# Designing a minibinder against a DUF1877 family protein

The target was a DUF1877 family protein from Herbidospora, or possibly one domain of it.

Target sequence: MGVINAYVSVPADWLDAETPEPEPGFDIDKAGDELADLLADAPFDIIDGDRLTAAEVRASADYLAATPWESLAHDLPDDEADYVRDHYERLRAFFAHAAESGHAVVIVQS

Starting binder sequence: QSMHERMRELALEIAARYGFPDLRDIEITMYEKKGRERVRVSKPDVRDPDLRAFLPVLAVPLLPIYPRLQQ

Co-folded model of the target and the binder:
């Protein structure tokens, strides 16, 4: 079911408000399975979850900021590792920006 | 009018507002994962990177409506 996970940064009160001007979504393409394995220790499920409150986004962003790619153990071939690393760095930047904005995050499959 | 039809109408209305007035062939899938009901908006053969980035955005306003429509 659903191979691509996508992320939308929304104001913390998104359930109660009229739709604001949307920010473009972000997705991790086909890196989801590898990232789920690599991020098993994260405090919240940013792969199989569906929604993260602003507080959960902040905790997730803090975890990601403290978890450079080099600290993640993997045995991927170099070209696959480069691919997964690129999406990991984009995921980390996405969560940092959402946390700085005080946003919640909605996780959807597309 | 069914719940699926209401969600589709809303998604297409939002898409038109945000720059995709001719979007028609989206699929809305309601599914369950980890005990929660969820919504996916997808389109076959998406090639426009701007549309690819916006499809997940269309799912967001459907999530609050979906529980209410089931009540």
């Amino acid at each position: 079911m659903g191979v691509i996970n996508a992320y939308v940064s929304v104001p913390a009160d998104w359930l109660d408000a009229e739709t604001p001007e949307p920010e473009p979504g972000f997705d991790i393409d086909k890196a989801g399975d590898e990232l789920a394995d690599l991020l098993a220790d994260a405090p919240f499920d940013i792969i199989d979850g569906d929604r993260l409150t602003a507080a959960e986004v902040r905790a997730s962003a803090d975890y990601l900021a403290a978890t450079p790619w080099e600290s993640l153990a993997h045995d991927l071939p170099d070209d696959e590792a480069d691919y997964v690393r690129d999406h990991y760095e984009r995921l980390r930047a996405f969560f940092a920006h959402a946390a700085e904005s005080g946003h919640a995050v909605v996780i959807v499959q597309s | 009018q069914s719940m699926h039809e209401r969600m589709r109408e809303l998604a297409l209305e939002i898409a038109a507002r945000y720059g995709f007035p001719d979007l028609r062939d989206i699929e809305i899938t309601m599914y369950e994962k980890k005990g929660r009901e969820r919504v996916r908006v997808s389109k076959p053969d998406v090639r426009d990177p701007d549309l690819r980035a916006f499809l997940p955005v269309l799912a967001v306003p459907l999530l609050p409506i979906y529980p209410r429509l089931q009540q």

All structures and binding outcomes described here were computed predictions, and none was measured.

## The binder's helical face

The first mutant altered the binder by p.Tyr18Arg, p.Ala53Arg and p.Leu63Met, and its predicted grip loosened sharply. Originally, Tyr18 in helix 1 lay against target Glu21 and Pro22. In helix 2, Ala53 made a backbone-to-backbone hydrogen bond with target Gly25, and Leu63 rested on target Trp14. The mutant could not be placed reliably on the target, so no single swap could be blamed.

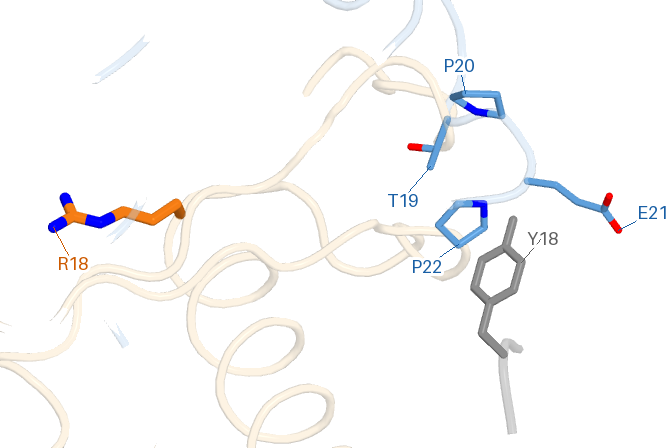
The p.Tyr18Arg swap, overlaid on the earlier design's pose near target Thr19, Pro20, Glu21 and Pro22, with the old side chain gray, the new one orange and target residues blue. Dashes in these pictures mark polar contacts in a single prediction; only those that persist from model to model count as bonds in the text.

Under p.Pro56Lys, interaction with the target was predicted to be strongly disfavoured. Pro56, in helix 2, had sat against Ala6 on a target strand, whereas the lysine mutant found no convincing binding position. A long, charged side chain probably suited this small nonpolar patch poorly.

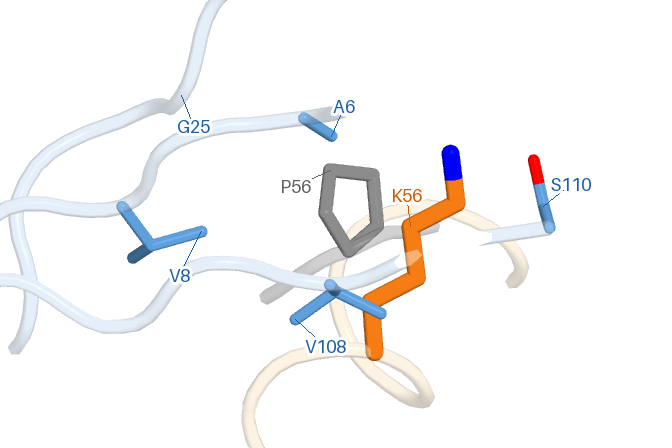
The p.Pro56Lys swap with target Ala6, Val8, Gly25, Val108 and Ser110.

## The binder's strands and helix 2

In the model, p.Arg38Phe, p.Pro61Tyr and p.Leu63Met together appeared to boost binding, and this mutant became the incumbent, the best design so far. On strand 2, Arg38 had hydrogen-bonded to the backbone of target Asp48 and Gly49 and touched Asp50; phenylalanine lay against Asp50 and Arg51 instead. In helix 2, Pro61 had only grazed target Thr19, while tyrosine covered Thr19 and Pro22. Met63 kept target Trp14 and added Val106. Broader packing plausibly outweighed the lost hydrogen bonding, though the credit could not be divided.

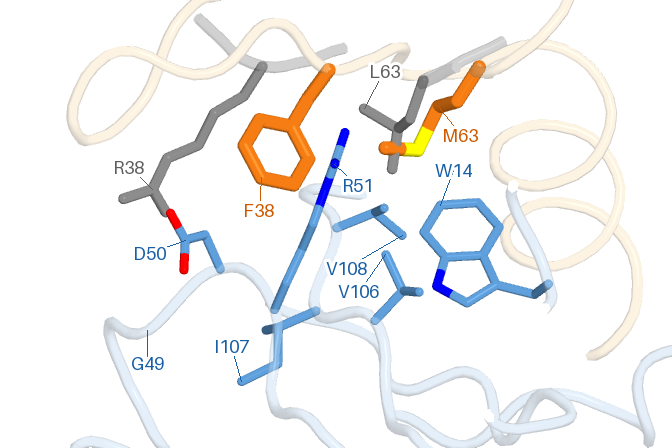
The p.Arg38Phe and p.Leu63Met swaps with target Trp14, Asp50, Arg51 and Val106.

Placed alone in the incumbent, p.Ala53Arg left predicted binding about where it was. The backbone bond to target Gly25 survived, and arginine added packing against Pro24 and Gly25 without evident benefit. With this swap and Met63 both tolerated, suspicion for the first mutant's result fell on p.Tyr18Arg, although it was never tested alone.

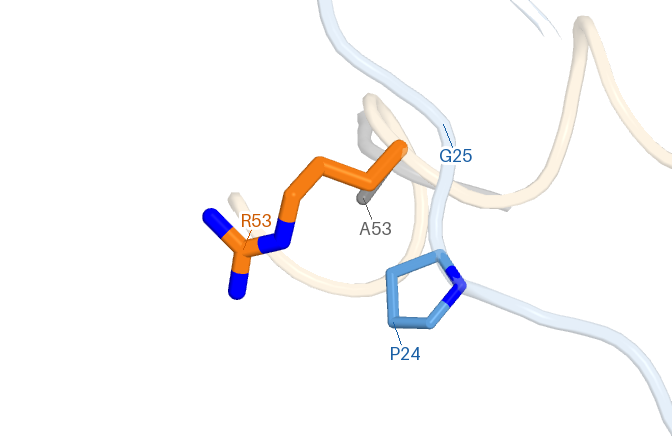
The p.Ala53Arg swap beside target Pro24 and Gly25.

The binder was next altered by p.Phe38Tyr, p.Arg40Trp and p.Arg52Gly, and its modelled grip became much weaker. Tyr38 added hydrogen bonds to target Asp50 and Arg51. Trp40, also on strand 2, kept arginine's packing on target Gln109 and Ser110 but lost its hydrogen bond to Gln109. Gly52, in helix 2, gave up the salt bridges to target Asp27 and Asp29, and neighbouring Ala53 lost its backbone bond. Removing the positive charge from this acidic pair was a likely cause, though not an isolated one.

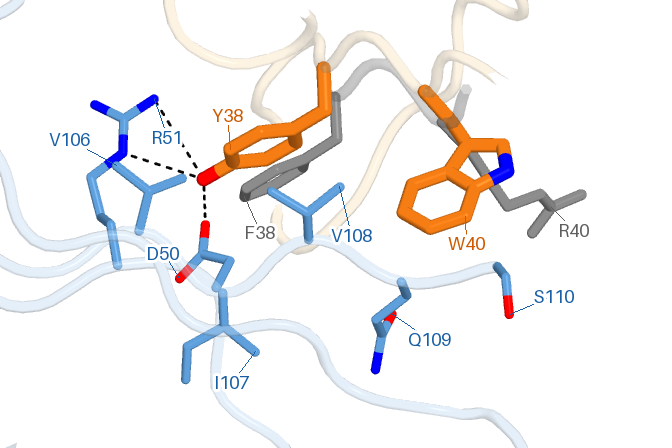
The p.Phe38Tyr and p.Arg40Trp swaps with target Asp50, Arg51, Gln109 and Ser110.

With p.Lys33Val, on strand 1, the computed interaction was essentially unaffected, and the incumbent stayed. Lysine had hydrogen-bonded to the backbone of target Asp48, whereas valine leaned on Asp50. That hydrogen bond therefore seemed dispensable or easily compensated.

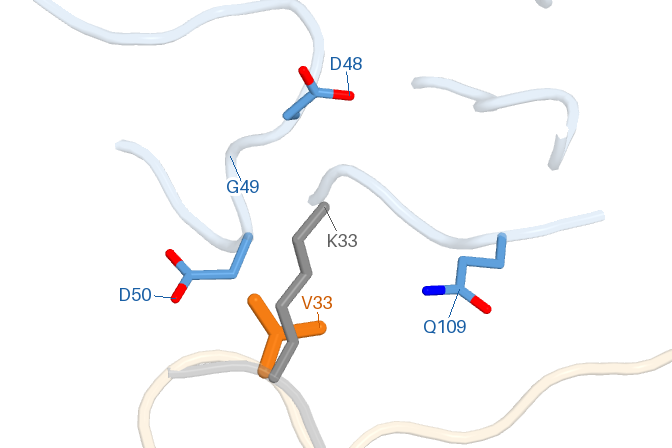
The p.Lys33Val swap with target Asp48, Gly49 and Asp50.

According to the prediction, p.Lys33Arg, p.Phe38Arg and p.Met63Ala appeared to compromise binding. Arg33 touched target Asp48 without lysine's hydrogen bond. Arg38 formed a salt bridge with target Asp50 but lost Arg51, and Ala63 was too short to hold target Trp14 or Val106. Extra positive charge near the acidic loop apparently did not make up for the lost packing.

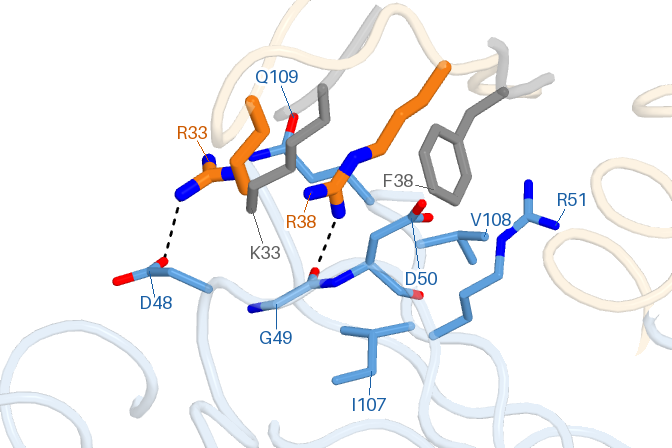
The p.Phe38Arg and p.Lys33Arg swaps with target Asp48, Gly49, Asp50 and Arg51.

## Around target Trp14 and the binder's second strand

When introduced into helix 2, p.Pro64Ile shifted predicted binding favourably, and the mutant became the incumbent. Proline had contacted target Trp14; isoleucine kept that contact and reached Pro20 too. The larger nonpolar side chain probably covered this surface better, and removing a proline may also have steadied the helix by restoring a backbone NH.

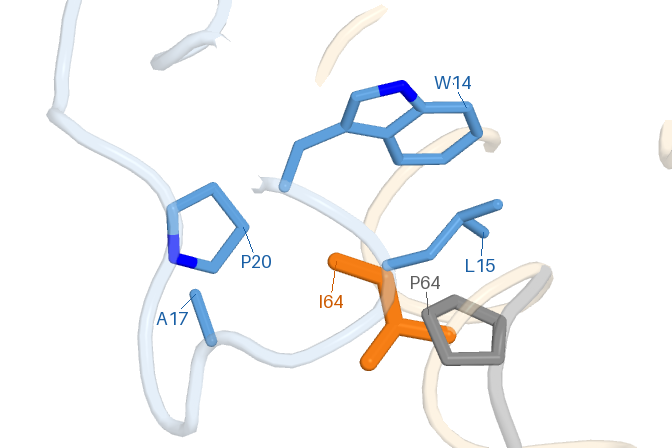
The p.Pro64Ile swap with target Trp14, Leu15, Ala17 and Pro20.

The binder was then altered by p.Val39Ala, and its predicted grip stayed much as it was, so the swap was not kept. Both valine and alanine at this strand 2 position merely brushed target Val108, leaving little interface to gain or lose.

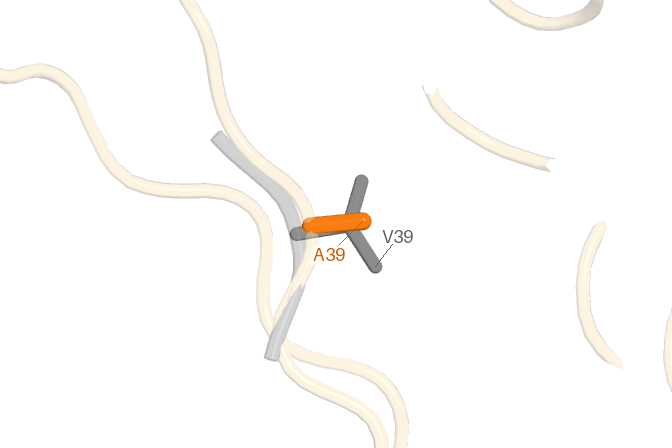
The p.Val39Ala swap, with no target residue near enough to be drawn.

Under p.Arg40Ala, p.Pro56Val and p.Arg68Gln, the modelled interaction was heavily disfavoured. Arg40 had engaged target Gln109 and Ser110, Pro56 had nestled against target Ala6 and Val8, and Arg68, in helix 2, had skimmed the target loop from Leu15 to Ala17. No trustworthy arrangement emerged for the mutant. Replacing Pro56 had once again accompanied a lost binding position, but the other swaps could have contributed.

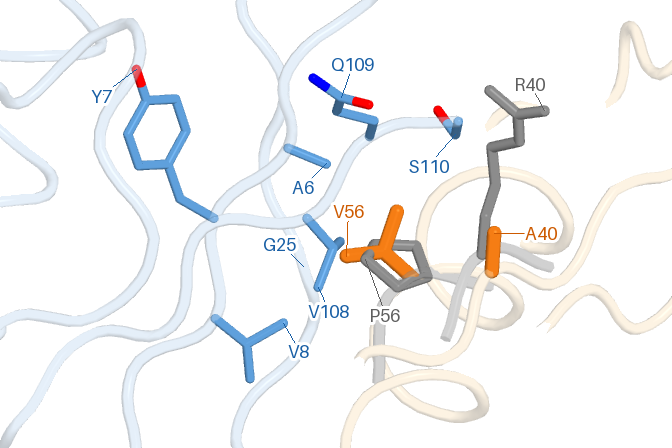
The p.Pro56Val and p.Arg40Ala swaps with target Ala6, Val8, Gln109 and Ser110.

## The target's loops and terminal strand

By the calculation, p.Ala53Tyr appeared to be neutral, and alanine was retained. The backbone bond to target Gly25 persisted, while tyrosine added contact with Gly25 and Phe26. As with arginine here, touching more of the target brought no clear reward.

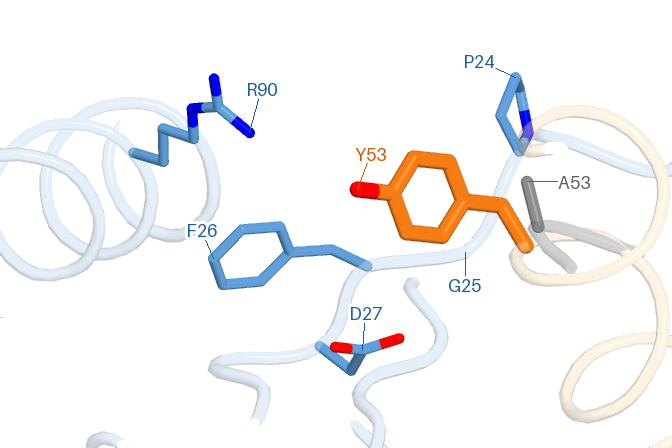
The p.Ala53Tyr swap with target Pro24, Gly25, Phe26 and Asp27.

Placed together in the incumbent, p.Lys33Arg, p.Glu37Ser and p.Ala53Arg left predicted binding roughly unchanged. Arg33 hydrogen-bonded to the backbone of target Gly49 as well as Asp48, and its packing moved from Asp50 to Asp48. On strand 2, Ser37 hardly met target Arg51, just like the glutamate it replaced. Arg53 again lay against target Pro24 and Gly25. Tolerance of Arg33 suggested that its earlier mutant had suffered mainly at position 38 or 63.

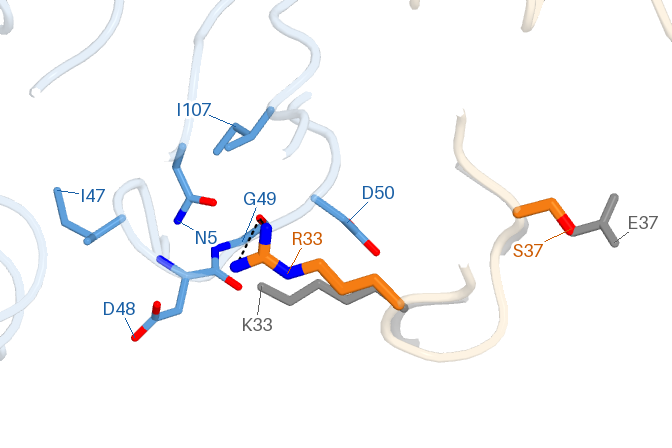
The p.Lys33Arg and p.Glu37Ser swaps with target Asp48, Gly49 and Asp50.

Altering the binder by p.Arg40Val kept its computed grip about the same, and the incumbent stood. Valine still touched target Gln109 but lost the hydrogen bond to it and the contact with Ser110. Binder Tyr31 also let go of Gln109, while binder Arg68 gained a hydrogen bond to the backbone of target Leu15. Arg40 thus seemed replaceable, which pointed further towards positions 52 and 56 in the earlier mutants that had changed it.

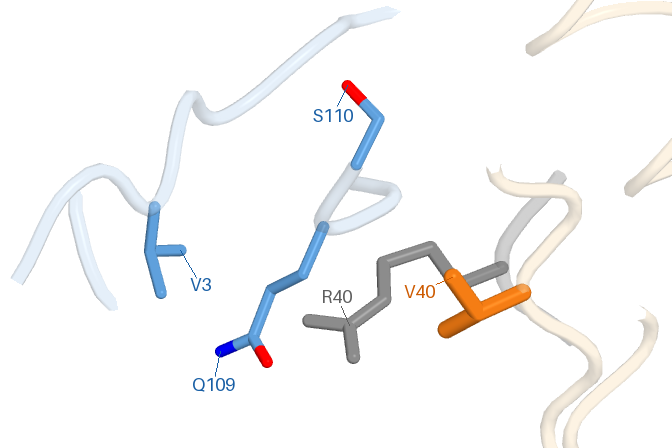
The p.Arg40Val swap with target Val3, Gln109 and Ser110.

With p.Tyr31His, p.Lys34Arg and p.Met63Arg, interaction was predicted to be greatly disfavoured. On strand 1, Tyr31 had packed against target Gln109 and hydrogen-bonded to its backbone; histidine made no lasting contact. Loop position 34 remained marginal to the interface. Arg63 abandoned target Trp14, kept Val106 and bonded to the backbone of Asp50 and Ile107, while binder Phe38 lost its packing. Since Tyr31's contacts had been lost before without evident cost, a charge at nonpolar position 63 was the likelier explanation.

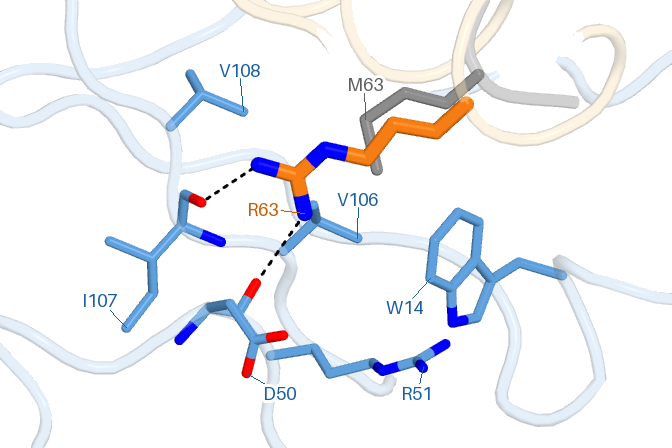
The p.Met63Arg swap with target Trp14, Asp50, Val106 and Ile107.

In the prediction, p.Ser42His appeared to boost binding, and this mutant became the incumbent. Serine and histidine alike only grazed target Ser110 from strand 2, so the residue's own contacts did not explain the gain. The effect may have been indirect, because binder Arg40 and Arg68 gained hydrogen bonds to the backbone of target Ser110 and Leu15, respectively.

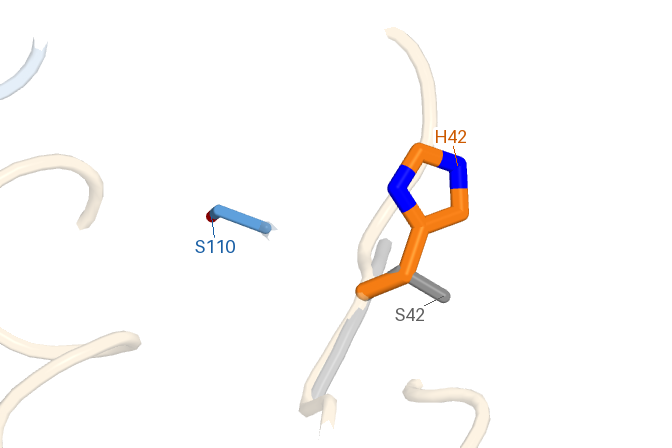
The p.Ser42His swap beside target Ser110.

## Helix 2 at the target's Gly25 loop

When placed in the incumbent, p.Ala53Leu shifted predicted binding unfavourably. Leucine kept alanine's contact with target Pro24 and its backbone bond to Gly25, and added packing on Gly25, but binder Pro56 lost target Val8. The helix may have been nudged out of place. Bulk alone was no explanation, since arginine and tyrosine had been tolerated in earlier incumbents.

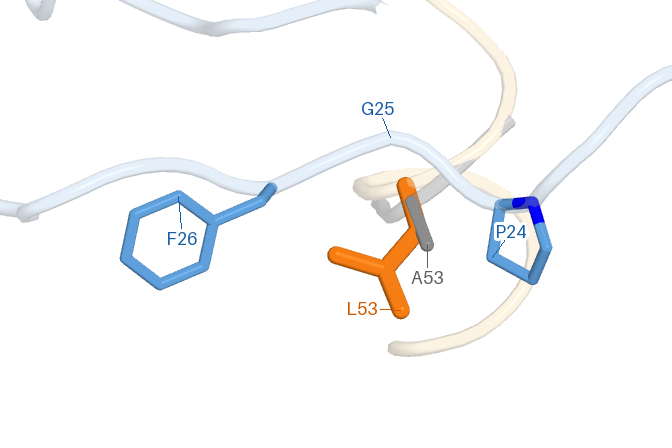
The p.Ala53Leu swap with target Pro24, Gly25 and Phe26.

The binder was altered by p.His42Arg, p.Arg52His and p.Ala53Val, and its expected grip loosened greatly. Arg42 packed against target Ser110 and bonded to its backbone, as binder Arg40 lost that bond. His52 offered a hydrogen bond to target Asp27 in place of salt bridges to Asp27 and Asp29. Val53 touched target Pro24 but lost the Gly25 bond, while binder Tyr18 and Pro56 lost target Pro22 and Val8, respectively. Histidine, shorter and mostly uncharged, probably could not stand in for arginine, though the swaps were not separated.

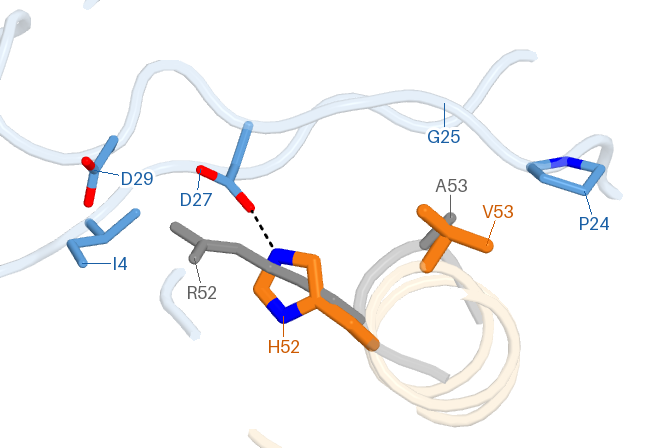
The p.Arg52His and p.Ala53Val swaps with target Pro24, Gly25, Asp27 and Asp29.

## The whole interface

The best design carried p.Arg38Phe, p.Ser42His, p.Pro61Tyr, p.Leu63Met and p.Pro64Ile. It was predicted to bind far better than the starting binder, with a confidently modelled interface.

Final binder sequence: QSMHERMRELALEIAARYGFPDLRDIEITMYEKKGREFVRVHKPDVRDPDLRAFLPVLAVYLMIIYPRLQQ

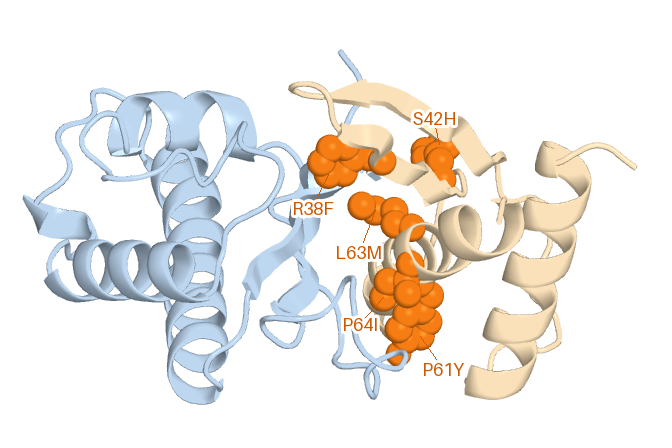
The final complex, with the target pale blue, the binder pale orange and the side chains that differ from the start as orange spheres.

The predictions favoured a largely nonpolar face on binder helix 2. Compact Pro56 fitted target Ala6 and Val8, while Val57 and Val60, neither of them varied, extended that packing to target Pro22, Trp14 and Val106. Hydrophobic Met63 and Ile64 covered target Trp14, and aromatic Tyr61, with Tyr18 from helix 1, met the target's proline-rich loop. Of these, only Ile64 was shown to help on its own.

Around that core, the predictions favoured positively charged binder Arg52 opposite target Asp27 and Asp29, and a residue at 53 that preserved the backbone bond to target Gly25, with alanine sufficient. On the binder's strands, they favoured His42 and, as part of a combination, Phe38 against target Asp50. Binder positions 33, 37, 39 and 40 tolerated some substitution.

The changes to avoid were lysine at binder position 56 and leucine at 53. Evidence from combined swaps also argued against valine at 56, arginine at 18, a tiny or charged residue at 63, and loss of Arg52. Overall, the predictions favoured snug nonpolar packing with well-placed charge, and added polar contacts did not reliably help.